Student: The target is a PIG-L family deacetylase from Candidatus Lokiarchaeota, and the sequence may be one domain of it.
Target sequence: MTHKHYLMYEDNELPIVVPKRMMVLAGHPDDELISCGGTILKYQSLGSEILVVVATAGLGGYAKKEQKESIVDQRENELKRVSEVMNCEFIELGYSDMLINRKKISKLTNLIRDFKPHVILLPHHTDFHRVHRNLALISREAIYHCATGKAYGGHERSWIPLGVYYYESPSCKFQYIEGSVFIIVDIENFWEKKKEIFEHVYVSQKEVLERVIDWAEDTATLRGNEINSRYGESFMPETTYTPLKILLV
The binder is a 65-residue minibinder.
Starting binder sequence: GLLRISQLSERRRERLYRLIDETVDELGVPPSEVEEVHVNVLNPDYAYVIIKAKTVEERVVYRLT

Predicted starting complex, target first:
């Protein structure tokens, strides 16, 4: 029955809209897998074109100084393998730090205009890790600017994504953000492959990642139970200035 | 959806209807030309809505809080 003038239906089945293009913004190599790996695998399997943009090389992931150069080479090889296994493209921006500046904002604004993502996944702007937090702040400004045709040499190349989502991370656990509301993507059928990539491809970071891997499994289990599934990944929709027209499921 | 509209609090239900009205207004479509509104309440905090009018179909996720 209508509340005002409309003939209303309550549908029991949620229609799935597969974004044509999905962009995932990562502070370090592996952030995309830690937080979004199941979702990336799921939407790749549904036909989404996925671009992962990695801001920094993650040079702080070694246990001893003499390992630094070897770890950089290992990480480059690991990214090639991950790109092949997931069948999605990676772009490395190569920044040595994530200090906020006009050059970084301009680069990301135009990368978004060029790729035209329907969905963007990014770190949360309250993330405790400075690289994650600063990437989020740069990205939010870039998304705001790419909606016009003029900022940073846009010349009528505006783009408005249909969904912008913050991902959960070890340094930004959604249950500890006051007032947070989020959605959960069912990744039950993609968890095994995500875990395999963790265990066999990202070996150079083993000592650093042990607690992160534990977090990923524990959190995916908790979130999966909230949606009556085995494993889930959580995302907080950005709804304050960009309409949210594509729901991740 | 996981919930029916009747399971929302009165405040969230009123917000849902207000957001639908605002979306129809933004579309520039007279309310009489809206043929169907499909609602899926995902959880207490989000609803997915499809507004079908004679000339346009709009899809939107609403935050109910």
């Amino acid at each position: 029955m209508t509340h005002k003038h409309y003939l209303m239906y309550e549908d029991n089945e949620l229609p799935i809209v597969v974004p044509k293009r999905m962009m995932v913004l990562a502070g370090h190599p592996d952030d995309e897998l830690i937080s979004c790996g199941g979702t990336i695998l799921k939407y790749q399997s549904l036909g989404s074109e996925i671009l992962v943009v990695v801001a920094t090389a993650g040079l702080g992931g070694y246990a001893k100084k003499e390992q630094k150069e070897s770890i950089v080479d290992q990480r480059e090889n690991e990214l090639k393998r991950v790109s092949e296994v997931m069948n999605c493209e990676f772009i490395e921006l190569g920044y040595s730090d994530m200090l906020i500046n006009r050059k970084k904002i301009s680069k990301l604004t135009n990368l978004i205009r060029d790729f035209k993502p329907h969905v963007i996944l990014l770190p949360h702007h309250t993330d405790f890790h400075r690289v994650h937090r600063n990437l989020a702040l740069i990205s939010r400004e870039a998304i705001y600017h790419c909606a016009t045709g003029k900022a940073y040499g846009g010349h009528e190349r505006s783009w408005i994504p249909l969904g912008v989502y913050y991902y959960e991370s070890p340094s930004c656990k959604f249950q500890y953000i006051e007032g947070s509301v989020f959605i959960i993507v069912d990744i039950e059928n993609f968890w095994e492959k995500k875990k395999e990539i963790f265990e066999h491809v990202y070996v150079s970071q083993k000592e650093v990642l042990e607690r992160v891997i534990d977090w990923a499994e524990d959190t995916a289990t908790l979130r999966g139970n909230e949606i009556n599934s085995r494993y889930g990944e959580s995302f907080m929709p950005e709804t304050t200035y960009t309409p949210l027209k594509i729901l991740l499921v | 959806g996981l919930l029916r509209i009747s399971q929302l609090s009165e405040r969230r239900r009123e917000r849902l209807y207000r957001l639908i009205d605002e979306t129809v207004d933004e579309l520039g479509v007279p309310p009489s030309e809206v043929e169907e509104v499909h609602v899926n309440v995902l959880n207490p905090d989000y609803a997915y809505v499809i507004i079908k009018a004679k000339t346009v179909e709009e899809r939107v996720v609403y935050r109910l809080t």
Where on the target does it sit?

Tutor: Mostly along the target's first strand, Tyr6 to Tyr9, and the loop after it, Glu10 to Pro15. The site also takes in the target's Val181 to Ile183, Pro237, and the stretch from Leu244 to Leu247. The binder lines its own strand 1 against the target's strand, with backbone hydrogen bonds from binder Val37 and Val39. Binder Tyr46 covers the hydrophobic patch around the target's Val181, while binder Arg4 and Glu58 make salt bridges to the target's Glu10 and Lys245. These structures are computed, and so is every outcome we discuss: each is a forecast of how binding changes, not a laboratory result. I call the best design so far the parent.

Student: Start in the middle of strand 1. What does V37R do?

Tutor: The modelled interaction gets much weaker, so the parent keeps its valine. Val37 rests against the target's Tyr6 and Met8 and pairs backbone to backbone with Leu7 and Tyr9. With arginine, the model settles on no trustworthy placement, so no new contacts can be read. A likely reason is that a large, charged side chain suits this hydrophobic spot poorly.

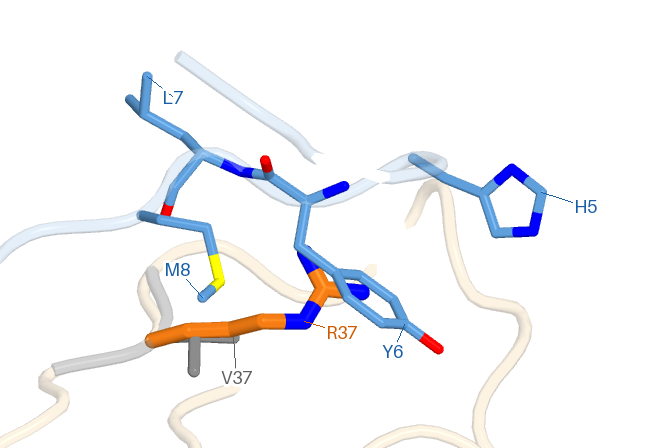
Close-up of V37R laid onto the parent's pose, with the old side chain in gray, the new one in orange and the target's His5, Tyr6, Leu7 and Met8 in blue. These views use one predicted model apiece and draw its polar contacts as dashes; the text counts only contacts that most of the models share.

Student: And V24F, on helix 1?

Tutor: That one is predicted to leave binding about where it was, and the parent is kept. Val24 touches the target's Tyr6, and so does Phe24, perhaps because both side chains are hydrophobic. Around it, binder Glu35 gains a backbone pairing with the target's Leu7 and binder Val39 gains contact with Met8. In exchange, binder Ile20 loses Tyr6 and binder Asp21 loses its salt bridge with the target's Lys4.

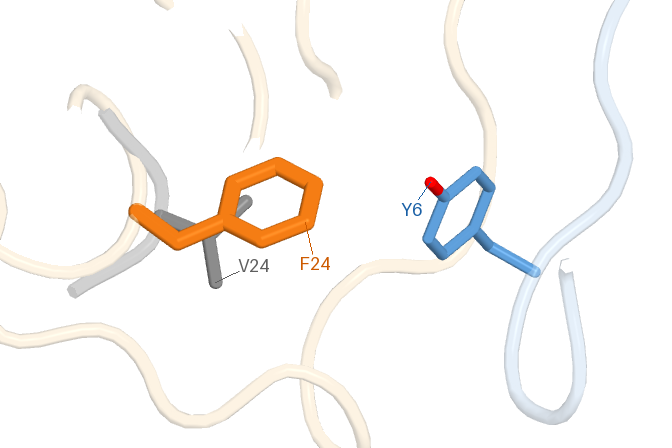
Close-up of V24F beside the target's Tyr6.

Student: Now a pair of substitutions: I20W on helix 1 with V39L on strand 1.

Tutor: Together they are computed to be strongly unfavorable, and neither is carried forward. In the parent, Ile20 sits against the target's Tyr6, and Val39 pairs through its backbone with Tyr9 and Asp11. The model gives no reliable placement for either new residue. Tryptophan's bulk may be hard to fit at position 20, but the pair can't tell us which substitution does the damage.

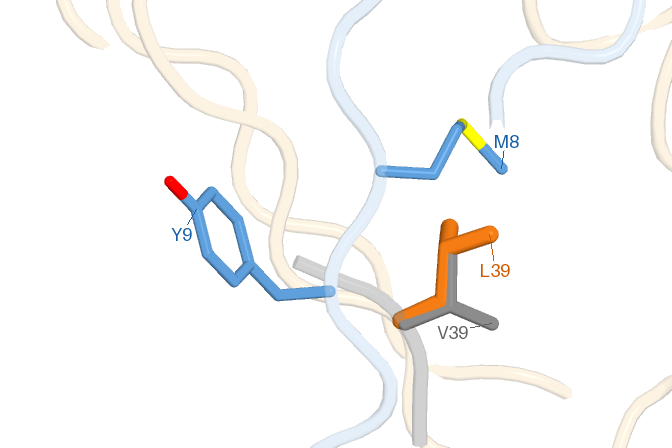
Close-up of V39L laid onto the parent's pose, near the target's Met8 and Tyr9.

Student: What about D45E, in the loop between strands 1 and 2?

Tutor: The candidate is about as likely to bind as the parent, by the model, so the parent stays. Asp45 lies against the target's Val181, and Glu45 does the same. That fits a modest change, since the charge is kept and the side chain is only slightly longer. Elsewhere, binder Arg4 gains a side-chain hydrogen bond to the backbone of the target's Glu10, while a few contacts from binder Asp21, Val37 and Tyr46 drop away.

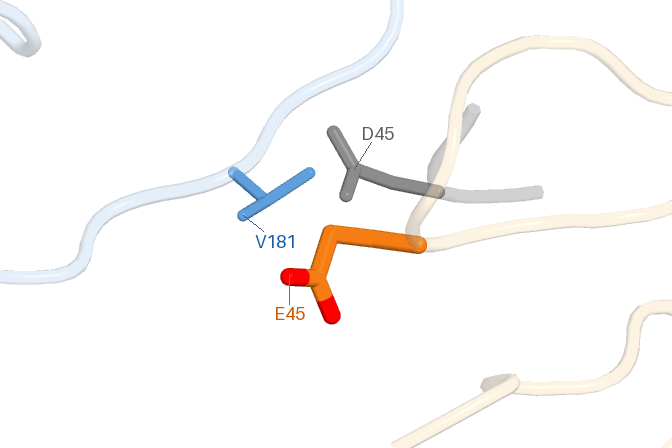
Close-up of D45E against the target's Val181.

Student: Next, E36Y on strand 1 together with E58Q on strand 3.

Tutor: The pair is predicted to impair binding severely, and the parent keeps both glutamates. Glu36 touches the target's Tyr9, and Glu58 forms a salt bridge with Lys245. Neither replacement is placed with confidence. Glutamine carries no charge, so it can't form that salt bridge, which may be part of the loss. How much E36Y adds is unknown.

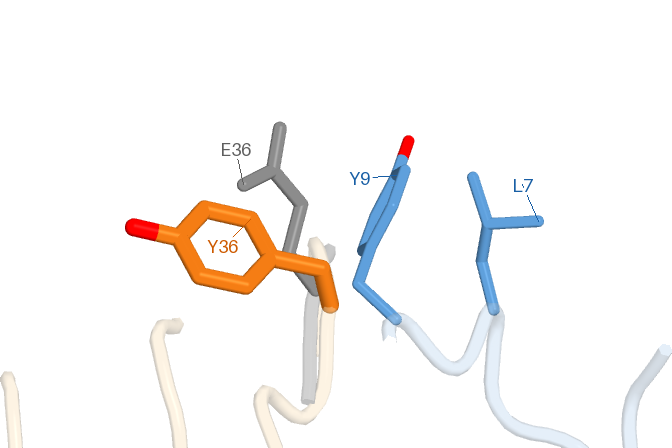
Close-up of E36Y laid onto the parent's pose, near the target's Leu7 and Tyr9.

Student: D21S on helix 1, combined with V39P on strand 1?

Tutor: This candidate is far less likely to bind, by the model, and the parent is unchanged. Asp21 forms a salt bridge with the target's Lys4 and a hydrogen bond to Tyr6, while Val39 supplies backbone pairing to Tyr9 and Asp11. The new residues have no dependable placement. Serine gives up the charge, and proline is a poor fit for a paired strand, so either could plausibly contribute.

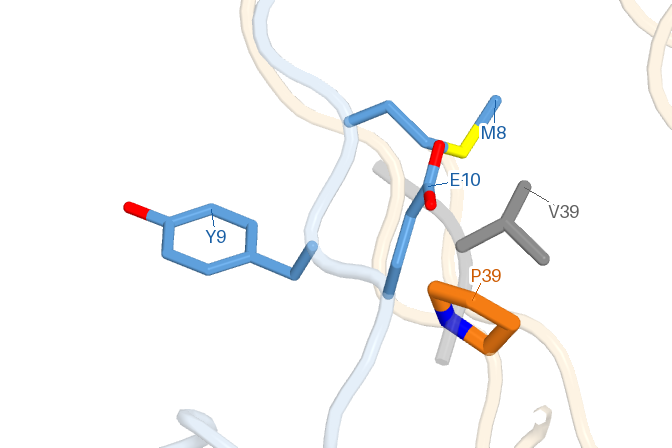
Close-up of V39P near the target's Met8, Tyr9 and Glu10.

Student: The same two positions again, with gentler swaps: D21E and V39I.

Tutor: The modelled interaction still gets weaker, plainly though not drastically, and the parent holds. The contacts at stake are the same, Lys4 and Tyr6 for position 21 and the backbone pairing for position 39, and again neither new residue is placed reliably. Glutamate keeps the charge and isoleucine stays hydrophobic, so the contacts don't explain why this pair loses ground.

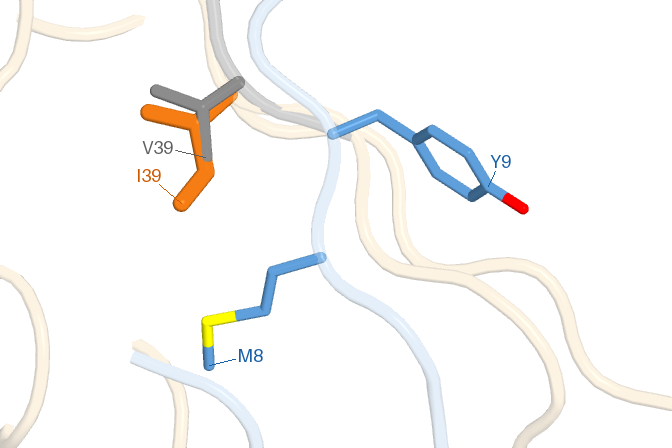
Close-up of V39I near the target's Met8 and Tyr9.

Student: Further along strand 1, N40M, joined by D45F in the loop?

Tutor: Together they are predicted to destabilize the complex badly, so Asn40 and Asp45 remain. Asn40 rests against the target's Leu14, and Asp45 against Val181. The model can't place Met40 or Phe45 with confidence. D45E alone changes little, but that doesn't clear phenylalanine, so the blame stays shared.

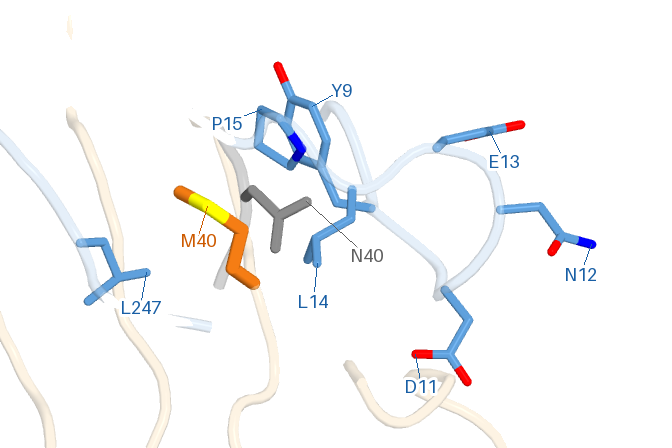
Close-up of N40M near the target's Tyr9, Asp11, Asn12, Glu13, Leu14, Pro15 and Leu247.

Student: Then N40Y, by itself?

Tutor: It is predicted to improve binding, and this candidate becomes the new parent, carrying Tyr40 forward. Where Asn40 touches only the target's Leu14, Tyr40 reaches Asp11, Glu13, Leu14 and Pro15 and hydrogen-bonds to Asp11. Tyrosine probably helps by offering both a broad ring and a polar hydroxyl. Binder Arg4 also gains side-chain hydrogen bonds to Asn12 and to the backbone of Glu10, though binder Asp21 loses its salt bridge with Lys4 and binder His38 its packing against Asp11.

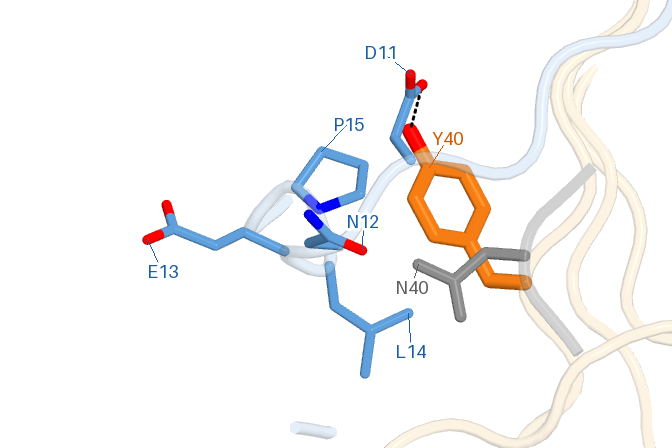
Close-up of N40Y among the target's Asp11, Asn12, Glu13, Leu14 and Pro15.

Student: From that parent, R4N near the start of the chain, plus R63W on strand 3?

Tutor: The pair is computed to be highly unfavorable, and the parent keeps both arginines. Asn4 loses Arg4's hydrogen bonds and only grazes the target's Glu10, perhaps because it is shorter and uncharged. Trp63, by contrast, gains contact with Val181, Pro237 and Thr239. Nearby, however, binder Asn43 and Tyr46 lose their side-chain hydrogen bonds to the backbones of Phe182 and Val181. The extra tryptophan contacts don't rescue the candidate, and the two effects can't be separated.

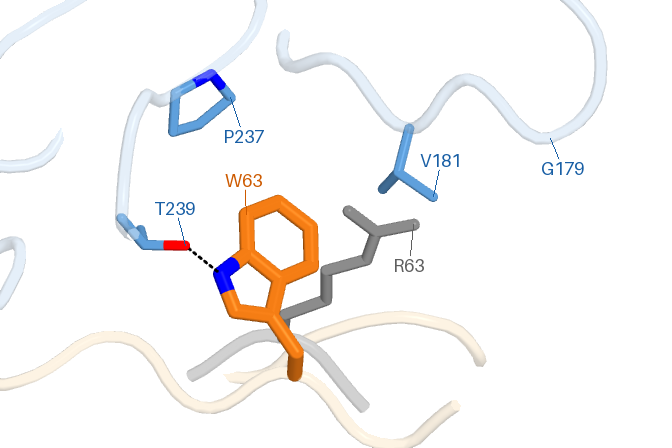
Close-up of R63W near the target's Gly179, Val181, Pro237 and Thr239.

Student: R59P, also on strand 3?

Tutor: The modelled interaction becomes far weaker, and Arg59 stays in the parent. Arg59 lies against the target's Val17, whereas Pro59 has no trustworthy placement. This is a single substitution, so the loss belongs to it. The likely cause is proline's rigid ring, which tends to disrupt a strand.

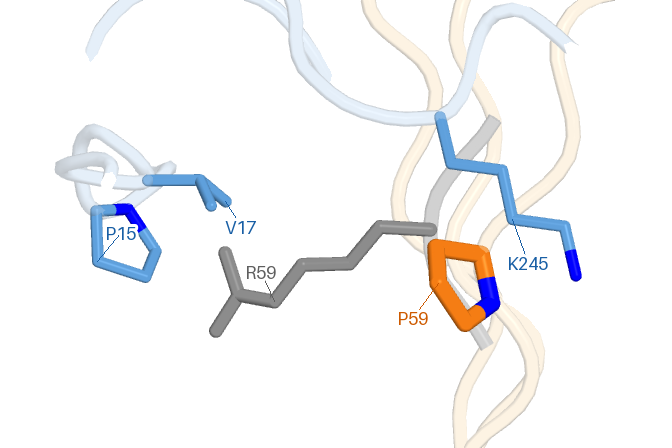
Close-up of R59P near the target's Pro15, Val17 and Lys245.

Student: How about T65S, at the very end of the chain?

Tutor: It is predicted to make little difference, and the parent stands. Thr65 has no steady contact with the target, and Ser65 merely brushes Val181. Both are small and polar, which fits a near-neutral result. Binder Asp21 gains a hydrogen bond to the target's His3, and binder Tyr48 gains contact with Leu14, without a clear benefit.

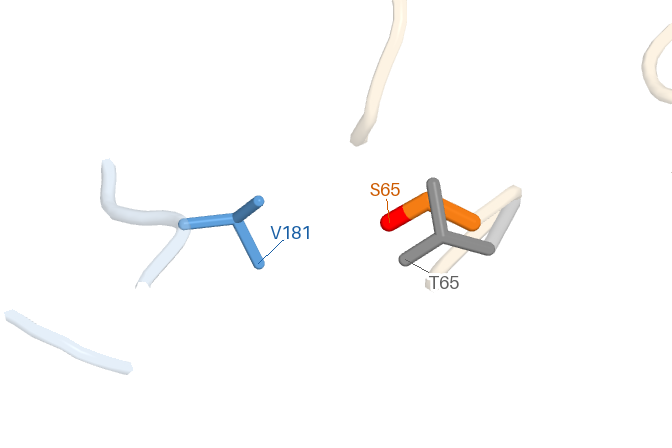
Close-up of T65S near the target's Val181.

Student: L2V near the start of the chain, with R63N on strand 3?

Tutor: The two together are predicted to impair binding to a plain degree, so neither is kept. Val2 still touches the target's Asn12 and Leu14, as Leu2 does. Asn63 keeps only a faint contact with Thr239, where Arg63 also brushes Gly179 and Val181. Binder Arg4 loses its hydrogen bond to Asn12 as well. Smaller side chains at both positions may simply cover less of the target, but the share of each is unresolved.

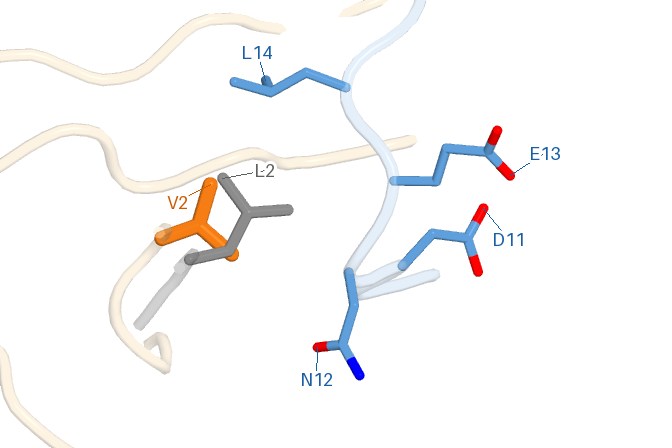
Close-up of L2V near the target's Asp11, Asn12, Glu13 and Leu14.

Student: On strand 2, Y46E and Y48H together?

Tutor: They are predicted to destabilize the complex severely, and the parent retains both tyrosines. Tyr46 lies against the target's Val181, Phe182, Ile183 and Pro237, and its side chain hydrogen-bonds to the backbone of Val181. Tyr48 covers Leu247. No confident arrangement appears for the replacements. Putting glutamate's charge into that hydrophobic patch is a plausible cause, but Y48H may contribute too.

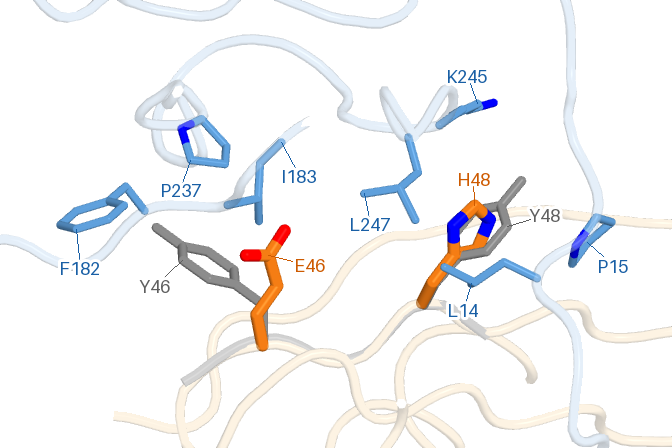
Close-up of Y46E and Y48H laid onto the parent's pose, near the target's Leu14, Pro15, Phe182, Ile183, Pro237, Lys245 and Leu247.

Student: And E35V on strand 1 with R59S on strand 3?

Tutor: The pair is predicted to stabilize the complex, and both substitutions enter the new parent. Glu35 only skims the target's Leu7, while Val35 pairs through its backbone with His5 and Leu7 and rests against Tyr6. Ser59 gives up Arg59's contact with Val17 but gains a side-chain hydrogen bond to the backbone of Lys245. Swapping a charge for a hydrophobic side chain beside Tyr6 may help, yet nothing here separates the two contributions.

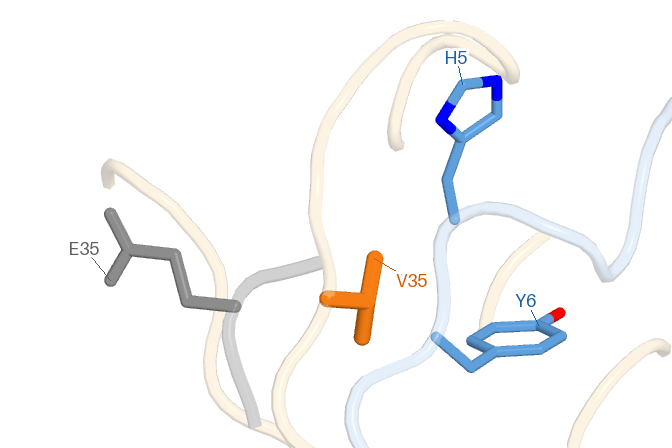
Close-up of E35V near the target's His5 and Tyr6.

Student: So which design finishes as the best?

Tutor: That last one, which carries N40Y, E35V and R59S. By the model, it is far more likely to bind than the starting design, and its predicted interface is a confident one.
Final binder sequence: GLLRISQLSERRRERLYRLIDETVDELGVPPSEVVEVHVYVLNPDYAYVIIKAKTVEESVVYRLT

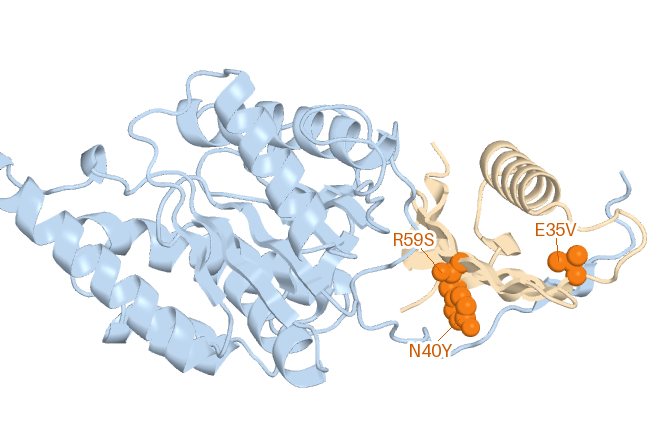
The whole final complex, with the target in pale blue, the binder in pale orange and the side chains that differ from the start as orange spheres.

Student: What, then, does this target want from a binder?

Tutor: The predictions favor a strand laid along the target's Tyr6 to Tyr9, with hydrophobic side chains at binder positions 35 and 37. Arginine at 37 is strongly disfavored. Valine at 39 is the safest choice seen, though leucine, isoleucine and proline were each tried there only alongside another substitution.

At position 40, the predictions favor tyrosine, which can both cover the target's loop from Asp11 to Pro15 and hydrogen-bond to Asp11. Tyrosines at 46 and 48 suit the hydrophobic surfaces around Val181 and Leu247, and a charge at 46 looks risky. Arginine at 4 and glutamate at 58 offer polar or charged partners to the loop and to Lys245, but their replacements were also tested only in pairs.

On strand 3, proline at 59 is best avoided, while serine is acceptable there, at least together with valine at 35. Keeping arginine at 63 is the cautious choice, since extra contacts from tryptophan came with a poor overall forecast. Positions 24, 45 and 65 tolerate close relatives, so they promise less gain than the strand and the tyrosines.